The starting design is a 90-residue helical minibinder that lies against a C-GCAxxG-C-C family protein from Candidatus Faecousia sp., meeting it with two helices and a loop. All structures and binding effects described here, however plausible, are computed rather than measured.

The target sequence, which may represent one domain of the protein, is: MTGHAALARANFETGCNCAQAVLCAYPELLPRETAMKLGASLGGGIGRLREVCGAVSAMVLLAGLLYADTDIPTHERKQAHYARVQELAHRFQSAHGSYLCRDLLAGVETMPGGAPEARTAQYYAKRPCAGLCESAAALFDAYVQENPPEKQP

The starting binder sequence is: SPNENMSPEDREFMMILKEHIKEEVRKKYSEEEAEEVIEALELAMEQVASREDAIAVNKVYADLIDKASAKEMKEAFLKAAEELKEKNAQ

Here is the predicted structure of the unmutated complex.
Amino acid sequence: MTGHAALARANFETGCNCAQAVLCAYPELLPRETAMKLGASLGGGIGRLREVCGAVSAMVLLAGLLYADTDIPTHERKQAHYARVQELAHRFQSAHGSYLCRDLLAGVETMPGGAPEARTAQYYAKRPCAGLCESAAALFDAYVQENPPEKQP
Amino acid sequence: SPNENMSPEDREFMMILKEHIKEEVRKKYSEEEAEEVIEALELAMEQVASREDAIAVNKVYADLIDKASAKEMKEAFLKAAEELKEKNAQ
């Protein structure tokens, strides 16, 4: 297990949302301040709308940082990158049943939208999110090991 | 030491957090300031007896790293060290 997975879990347990938790585990890829700001919008499946899981959103943002170029891509490069994103999302889906927050929280009583819940001991005990953050970082690291980027970030 | 109450897995977790915080502190502050903050972090981590304690120390880091001076960070870690020492002396 990489240090990234442990850090992602710790970040969530410290109070970060799922996206912040995963992004902040990669200080070598982006500054912590940037990770906190970008990830702030993605918690709860895009601001509690229960859409794409914040941990998955973070994982694919990290893929952009490692694998995408800064120029406008050719069709072929865009296609290749989308296949990479799909593979990452599918690995997460295979491990957890979905990449959507609403499906991942199906056993937890919570309504989409509205105000965020308090970070109580009960919150952590009822939710899979700390483990999902850990898993997203682990899956991303495994993917990177299998598919080393050709140019360094 | 309170660390001896922890499983090997939880001690490894604590060490991963500690080394991450040290790396970030070194990037944020001057070499001299960072060493003072790291000394305070080490004192706080010496008082950790559980995964929950390690998360409490990590919360000091998370709350302050992007906005606090080195002096403020050092003082916060020293305060956490004292609070954990008192908690775990029971």
């Amino acid at each position: 297990m990489t240090g990234h997975a442990a850090l992602a879990r710790a970040n969530f347990e410290t109070g970060c949302n799922c996206a912040q938790a995963v992004l902040c585990a990669y200080p070598e890829l982006l500054p912590r301040e940037t990770a906190m700001k970008l990830g702030a919008s993605l918690g709860g499946g895009i601001g509690r709308l229960r859409e794409v899981c914040g941990a998955v959103s973070a994982m694919v943002l990290l893929a952009g940082l490692l694998y995408a170029d800064t120029d406008i891509p050719t069709h072929e490069r865009k296609q290749a990158h989308y296949a990479r994103v799909q593979e990452l999302a599918h690995r997460f889906q295979s491990a957890h049943g979905s990449y959507l927050c609403r499906d991942l929280l199906a056993g937890v009583e919570t309504m989409p939208g509205g105000a965020p819940e308090a970070r109580t001991a009960q919150y952590y005990a009822k939710r899979p999110c700390a483990g999902l953050c850990e898993s997203a970082a682990a899956l991303f690291d495994a993917y990177v090991q299998e598919n080393p980027p050709e140019k360094q970030p | 030491s309170p660390n001896e109450n922890m499983s090997p897995e939880d001690r490894e977790f604590m060490m991963i957090l500690k080394e991450h915080i040290k790396e970030e502190v070194r990037k944020k502050y001057s070499e001299e300031e960072a060493e003072e903050v790291i000394e305070a972090l080490e004192l706080a981590m010496e008082q950790v007896a559980s995964r929950e304690d390690a998360i409490a120390v990590n919360k000091v880091y998370a709350d302050l790293i992007d906005k606090a001076s080195a002096k403020e960070m050092k003082e916060a870690f020293l305060k956490a060290a004292e609070e954990l020492k008192e908690k775990n002396a029971q």

From the binder's first helix, Phe13 and Leu17 rest on target Ala10, Ile16 on target Ala6 and Leu7, His20 on target Leu7 and Pro27, and Glu24 on the same proline. In its third helix, Arg51 forms a salt bridge with target Glu13 while lying near the like-charged target Arg9. Ile55 covers target Ala10 and Glu13, and Asn58 hydrogen-bonds to target Thr14, which Lys59 also contacts. In the following loop, Ile65 leans on target Arg32, while Asp66 pairs with that arginine and touches target Glu33. Throughout, residues belong to the binder unless assigned to the target, and each candidate is compared with the reference, the best design up to that point.

The binder is first altered by Leu17Trp/Asn58Gln, and its predicted grip on the target is greatly loosened. No reliable pose emerges, so the new contacts are unknown. Tryptophan may be too bulky where leucine meets target Ala10, or the longer glutamine may miss the hydrogen bond to target Thr14. The starting design remains the reference.

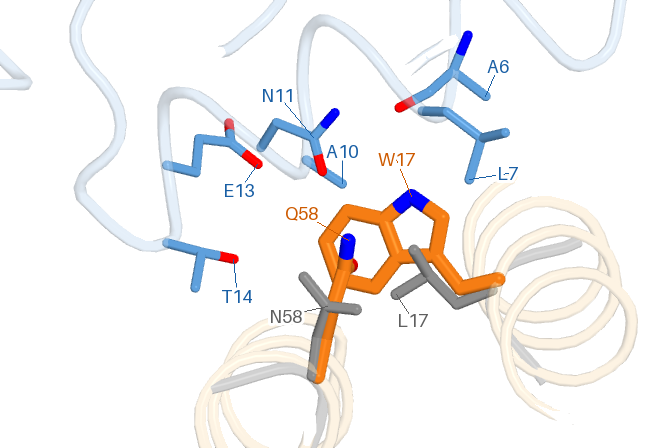
Leu17Trp/Asn58Gln is overlaid on the reference pose near target Ala10 and Thr14, with old side chains gray, new ones orange and target residues blue. Only one of the repeated predictions is pictured each time, with dashes for its possible hydrogen bonds; the text follows the consensus of the predictions, so the two can differ.

The pair His20Phe/Ile55Trp is predicted to be strongly affinity-reducing. This candidate also cannot be placed with confidence. Both changes enlarge interface residues, one facing target Leu7 and Pro27 and the other target Ala10 and Glu13, so crowding is plausible, although their effects cannot be separated.

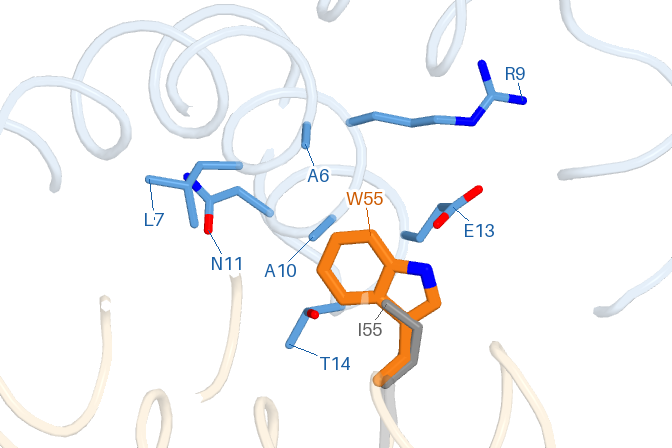
Ile55Trp is overlaid on the reference pose near target Ala10 and Glu13.

The Ala68Gly variant is predicted to bind the target better, and it becomes the reference. Neither residue at this loop position makes steady contact with the target, so the contacts do not explain the gain. Glycine permits backbone angles that alanine disfavors, which might ease the loop carrying Ile65 and Asp66.

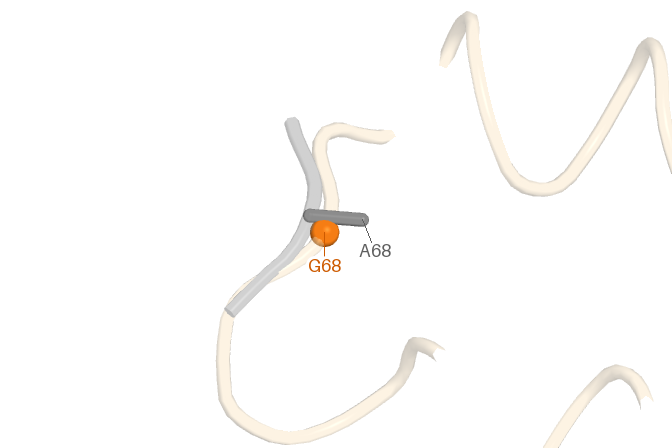
Ala68Gly is shown with no target residue close enough to draw.

Asn58Ser is computed to be highly unfavorable for binding. The hydrogen bond to target Thr14 disappears, and serine only grazes target Leu7. The binder shifts: Leu17 gains target Leu7, but Ile16 and His20 lose it, and His20 also leaves target Pro27. Serine may be too short to hold the third helix in register.

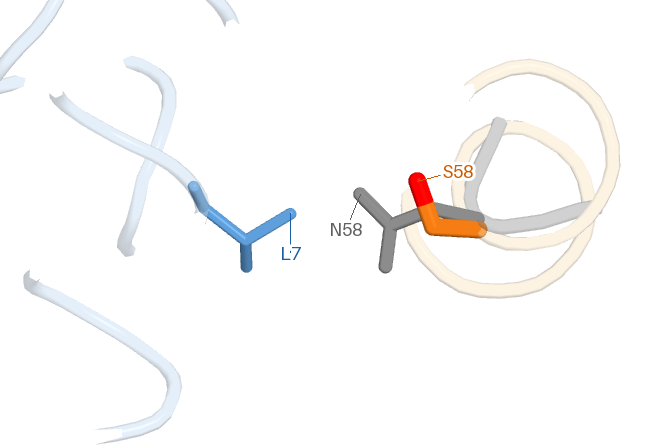
Asn58Ser is shown near target Leu7, with the reference laid onto the candidate's pose.

With Glu82Lys, the binder's modelled grip stays about as it was. This fourth-helix position has no lasting contact with the target before or after the charge reversal, which probably accounts for its tolerance. The change is not retained.

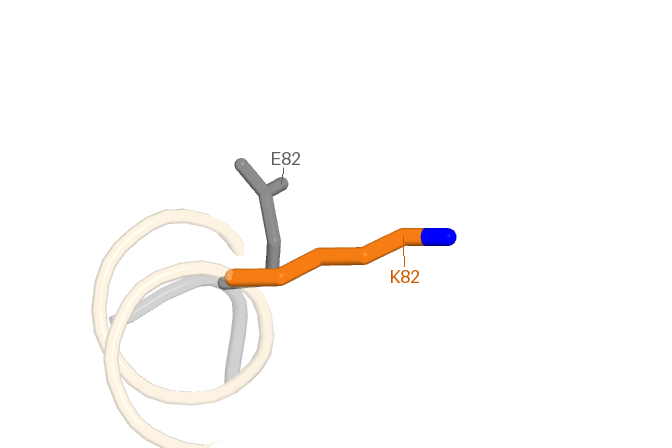
Glu82Lys is shown with no target residue in drawing range.

For His20Gln/Asp66His, the prediction is a large reduction in affinity. The candidate has no dependable pose. It gives up both the ring that lies on target Leu7 and Pro27 and the carboxylate that pairs with target Arg32. Either loss could matter, and any relief of repulsion between Asp66 and target Glu33 appears insufficient to compensate.

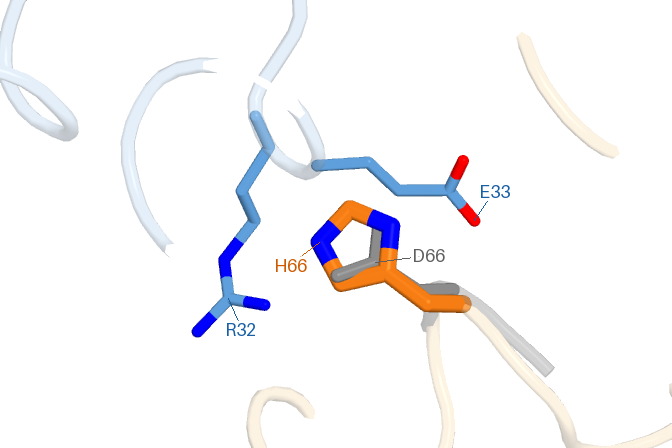
Asp66His is overlaid on the reference pose beside target Arg32 and Glu33.

The Lys67Thr variant is expected to bind much worse. The loop lysine only brushes target Glu33, and threonine makes no steady contact. Elsewhere, Asp66 parts from target Glu33 and Glu24 from target Pro27, while Ile16 gains target Gly3. These differences hardly explain so large a decline; the lysine may offset nearby negative charges, or branched threonine may distort the loop.

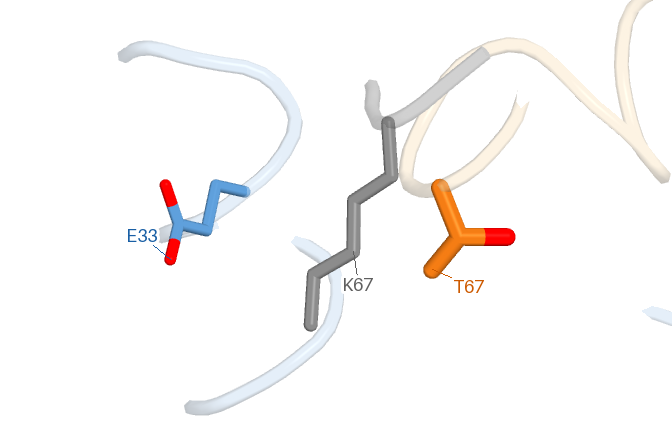
Lys67Thr is shown with target Glu33.

Arg51Ala is modelled as very unfavorable for binding. The salt bridge with target Glu13 is removed, and the binder adopts a different pose in which alanine scarcely reaches target Gly3. Despite its proximity to target Arg9, the long, charged arginine seems to help orient the binder.

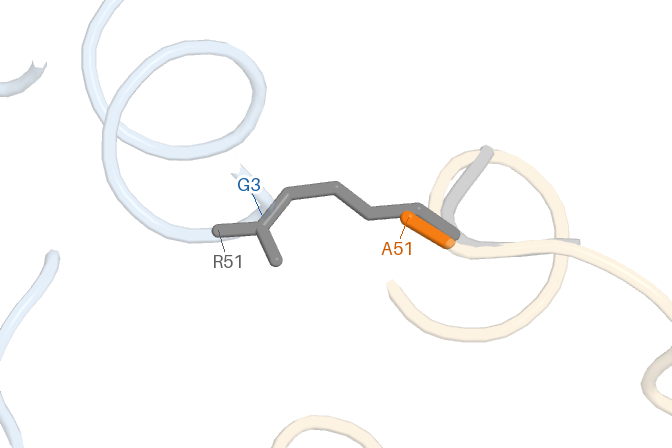
Arg51Ala is shown near target Gly3, with the reference laid onto the candidate's pose.

The binder is next altered by Asn58Tyr/Asn88His, and its predicted grip is tightened. Where asparagine bonded to target Thr14, Tyr58 spreads over target Ala10, Asn11 and Thr14 and hydrogen-bonds to target Asn11. A broad ring with a polar tip suits such a partly polar helix face. Position 88, in the fourth helix, has no steady contact in either form, so tyrosine is the likelier contributor, though no candidate isolates it. Meanwhile, Ile16 gains target Gly3, Phe13 leaves target Ala10, Glu24 eases off target Pro27, and Arg51 moves away from target Arg9. Both changes join Gly68 in the new reference.

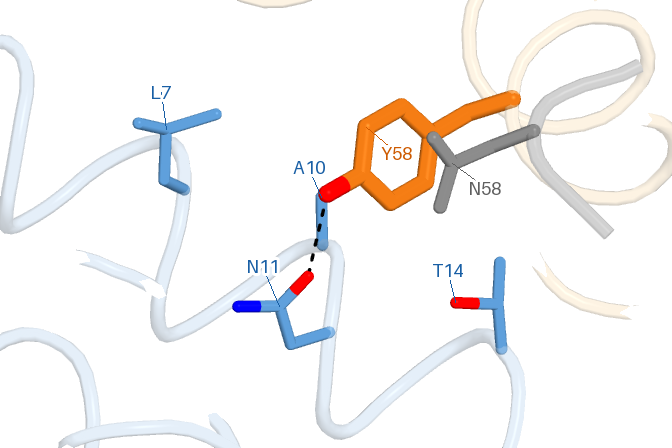
Asn58Tyr is shown with target Leu7, Ala10, Asn11 and Thr14.

Ile65Glu is computed to be sharply affinity-reducing. Glutamate still lies against target Arg32 and even forms a salt bridge with it, but Asp66 loses its own bridge to that arginine, and Ile16 loses target Leu7. The adjacent carboxylates appear to compete for one partner, so a hydrophobic side chain is surrendered without adding an ion pair overall.

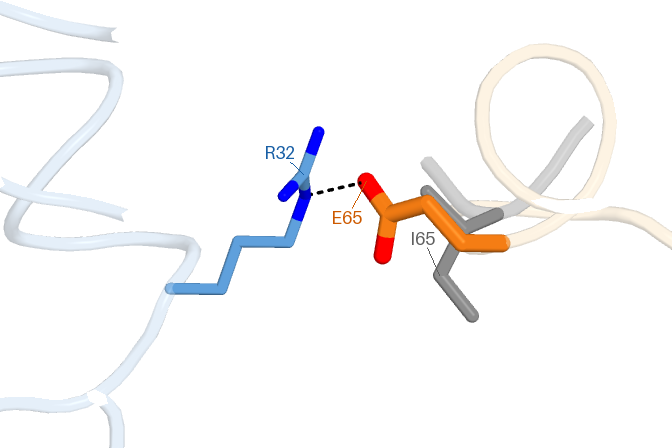
Ile65Glu is shown beside target Arg32.

The Arg51Phe/Tyr61Phe variant binds far worse in the prediction. Arg51, which in this reference only skims target Met1, gives way to a ring seated on target Gly3 and Ala6. Position 61 remains in marginal contact with target Arg32. The pose slides, with Ile16 leaving target Gly3 and Ala6, Phe13 moving from target Ala6 to target Gly3 and Leu7, and Leu17 also reaching that leucine. The new ring may compete with the first helix for space.

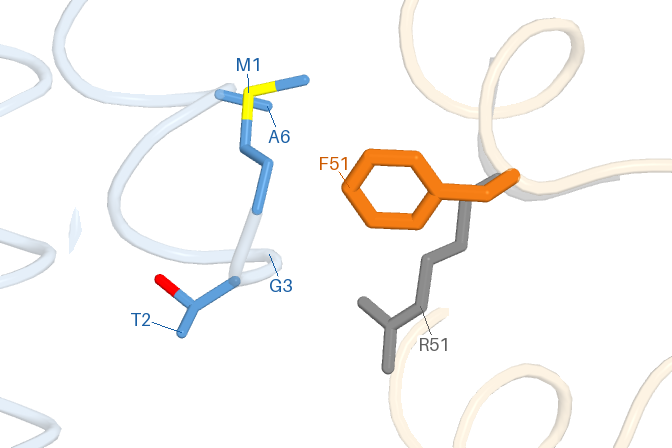
Arg51Phe is shown near target Gly3 and Ala6, with the reference laid onto the candidate's pose.

Glu23Val is predicted to be roughly neutral for binding. Although it belongs to the first helix, position 23 engages the target steadily as neither glutamate nor valine, so the added hydrophobic surface presumably goes unused. The reference keeps its glutamate.

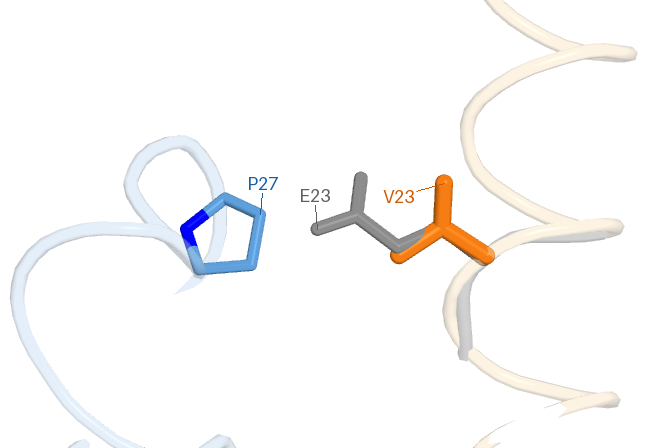
Glu23Val is shown with target Pro27.

When the binder is altered by Arg51Phe alone, its computed grip is greatly loosened. Phenylalanine again settles on target Gly3 and Ala6, the pose shifts, and Ile16 loses both of them along with target Leu7. New contacts from Phe13, Leu17 and Glu24 do not make up the difference. This change thus suffices for a decline without Tyr61Phe, probably because it displaces Ile16.

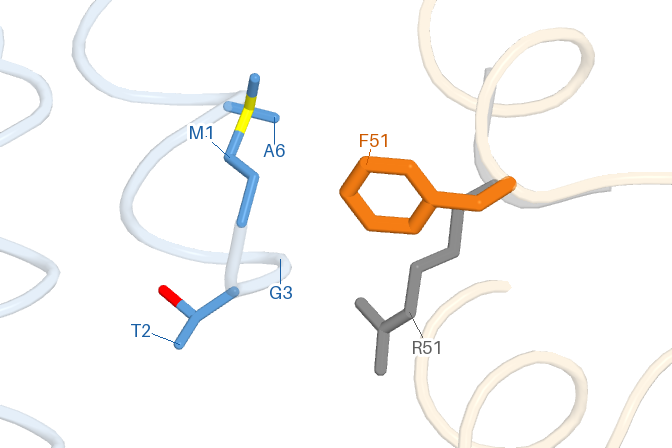
The single change Arg51Phe is shown near target Met1, Gly3 and Ala6, with the reference laid onto the candidate's pose.

Pro2Asn/Tyr58Gln is expected to reduce affinity substantially. Loop position 2 has no steady target contact in either form. Gln58 keeps the hydrogen bond to target Asn11 and contact with target Ala10, but lacks the ring's packing against target Asn11 and Thr14. Phe13 also trades target Ala6 for target Ala10, and Ile16 loses target Gly3. Although the paired change leaves some doubt, the hydrogen bond alone seems a poor substitute for tyrosine's broad coverage.

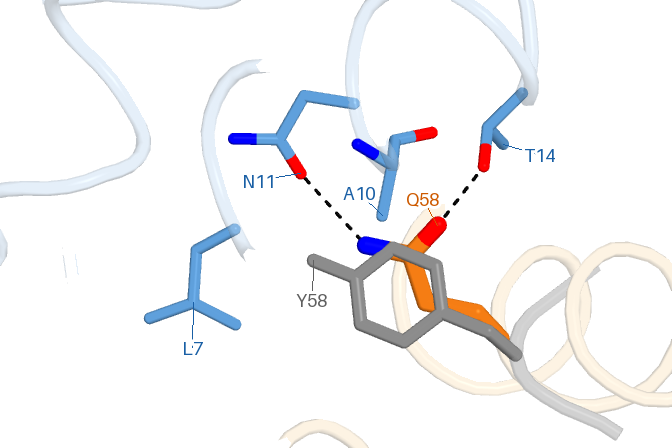
Tyr58Gln is shown with target Ala10, Asn11 and Thr14.

The Phe13Tyr/Ile65Arg variant is modelled as binding much worse. Phe13 contacts target Met1 and Ala6, whereas tyrosine contacts target Ala6 and Arg9. Arg65 still lies on target Arg32 but now sets one positive charge against another. Ile16 loses target Leu7, His20 loses target Pro27, and Tyr58 no longer packs against target Asn11. Repulsion in the loop, the repositioned ring, or both could underlie this widespread loosening.

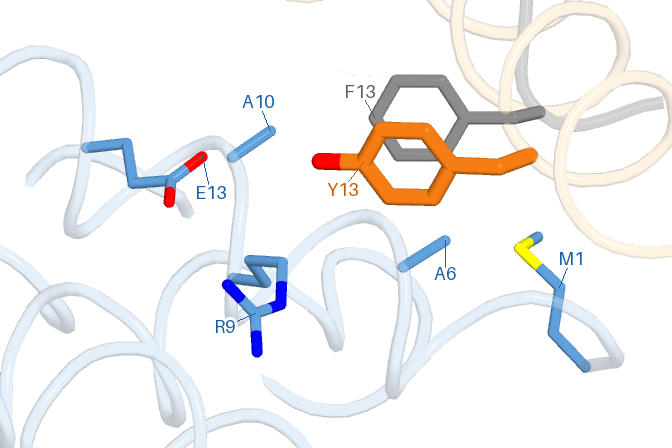
Phe13Tyr is shown with target Met1, Ala6 and Arg9.

Glu24Leu/Ile55Val is unfavorable for predicted binding. Leucine turns a glancing contact with target Pro27 into proper packing, but valine, one carbon smaller than isoleucine, loses target Ala10 and only grazes target Glu13 and Thr14. Arg51 also returns toward target Arg9. The loss at the center of the interface may outweigh the added contact at its edge.

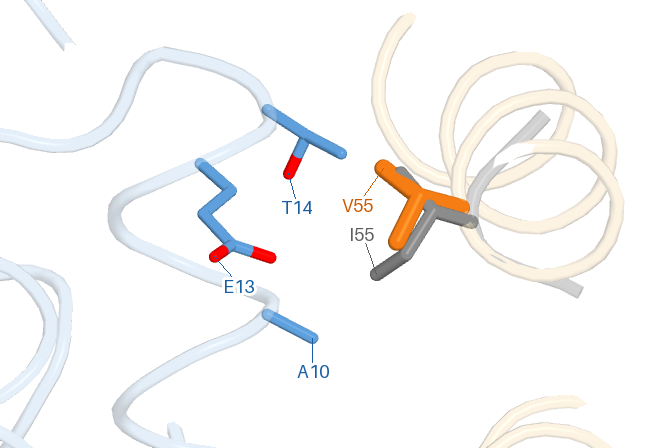
Ile55Val is shown with target Ala10, Glu13 and Thr14.

With Phe13Val/Lys59Glu, the binder's expected grip is severely weakened. No trustworthy pose is available to interpret. Valine may be too small to replace the ring over target Met1 and Ala6. Lys59 touches target Thr14 only lightly, but reversing its charge could introduce repulsion from target Glu13.

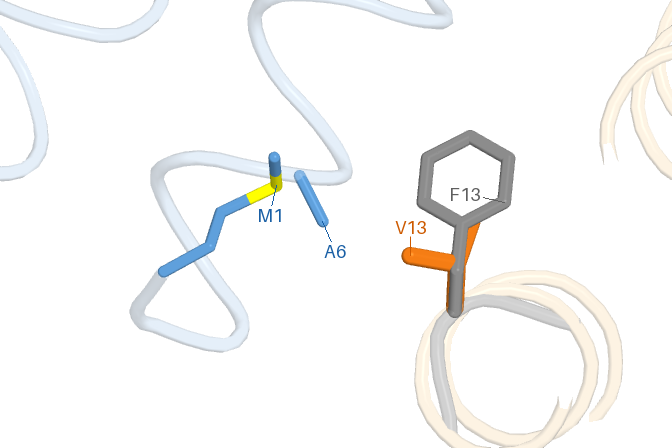
Phe13Val is overlaid on the reference pose near target Met1 and Ala6.

His20Phe/Glu82Arg is predicted to be affinity-reducing. Phenylalanine preserves histidine's contacts with target Leu7 and Pro27, and position 82 remains off the interface. However, Ile16 loses target Leu7 and Arg51 approaches target Arg9. The earlier tolerance of lysine at position 82 suggests that the larger, nonpolar ring disturbs its neighbors, but His20Phe is not tested alone.

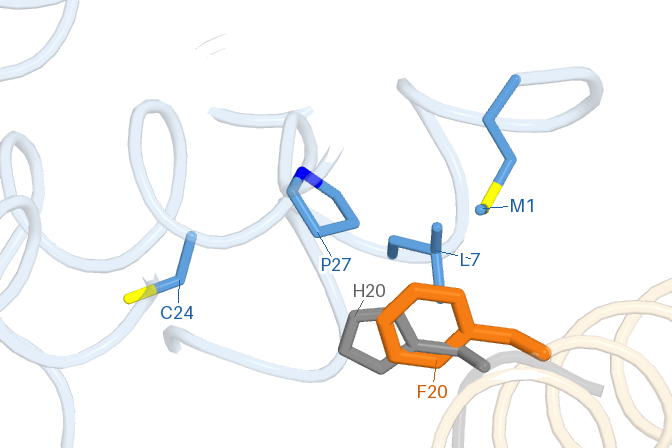
His20Phe is shown with target Met1, Leu7, Cys24 and Pro27.

The best design overall carries Asn58Tyr/Ala68Gly/Asn88His. It is predicted to bind far better than the starting design, and its interface is modelled with confidence.

Its sequence is: SPNENMSPEDREFMMILKEHIKEEVRKKYSEEEAEEVIEALELAMEQVASREDAIAVYKVYADLIDKGSAKEMKEAFLKAAEELKEKHAQ

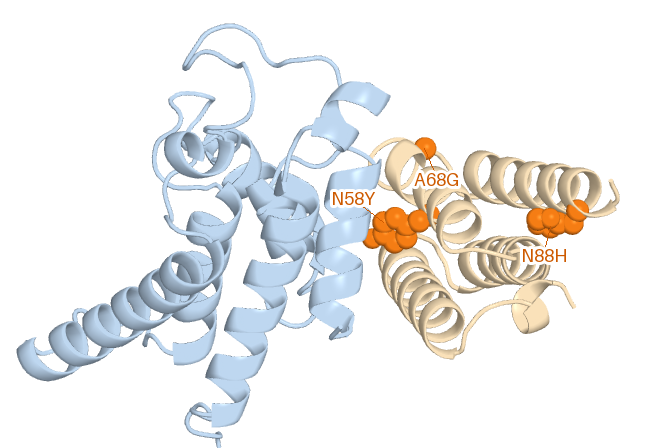
The final complex is shown with the target pale blue, the binder pale orange and the changes Asn58Tyr/Ala68Gly/Asn88His as orange spheres.

The predictions favor a binder that covers the target's N-terminal helix with closely fitted, mostly hydrophobic side chains: Phe13 on target Met1 and Ala6, Ile16 across target Gly3, Ala6 and Leu7, and Leu17 and Ile55 on target Ala10. His20 links target Leu7 to target Pro27 with a compact polar ring. At position 58, the preference appears to be for an aromatic residue that can also hydrogen-bond, as tyrosine does with target Asn11. Target Arg32 is best met by hydrophobic Ile65 beside a single carboxylate, Asp66. Arg51, Lys67 and Gly68 are also favored despite having little or no direct contact in the final complex.

The predictions argue against serine at position 58, a charge at 65, threonine at 67, and alanine or phenylalanine at 51. Less certainly, since the evidence comes from paired changes, they discourage resizing positions 13, 17, 20 and 55; the same caution applies to arginine at 65. The single changes tried at positions 23 and 82 make little difference. On this target, a new contact appears to offer no predicted benefit when it displaces an established one, particularly those of Ile16 and Asp66.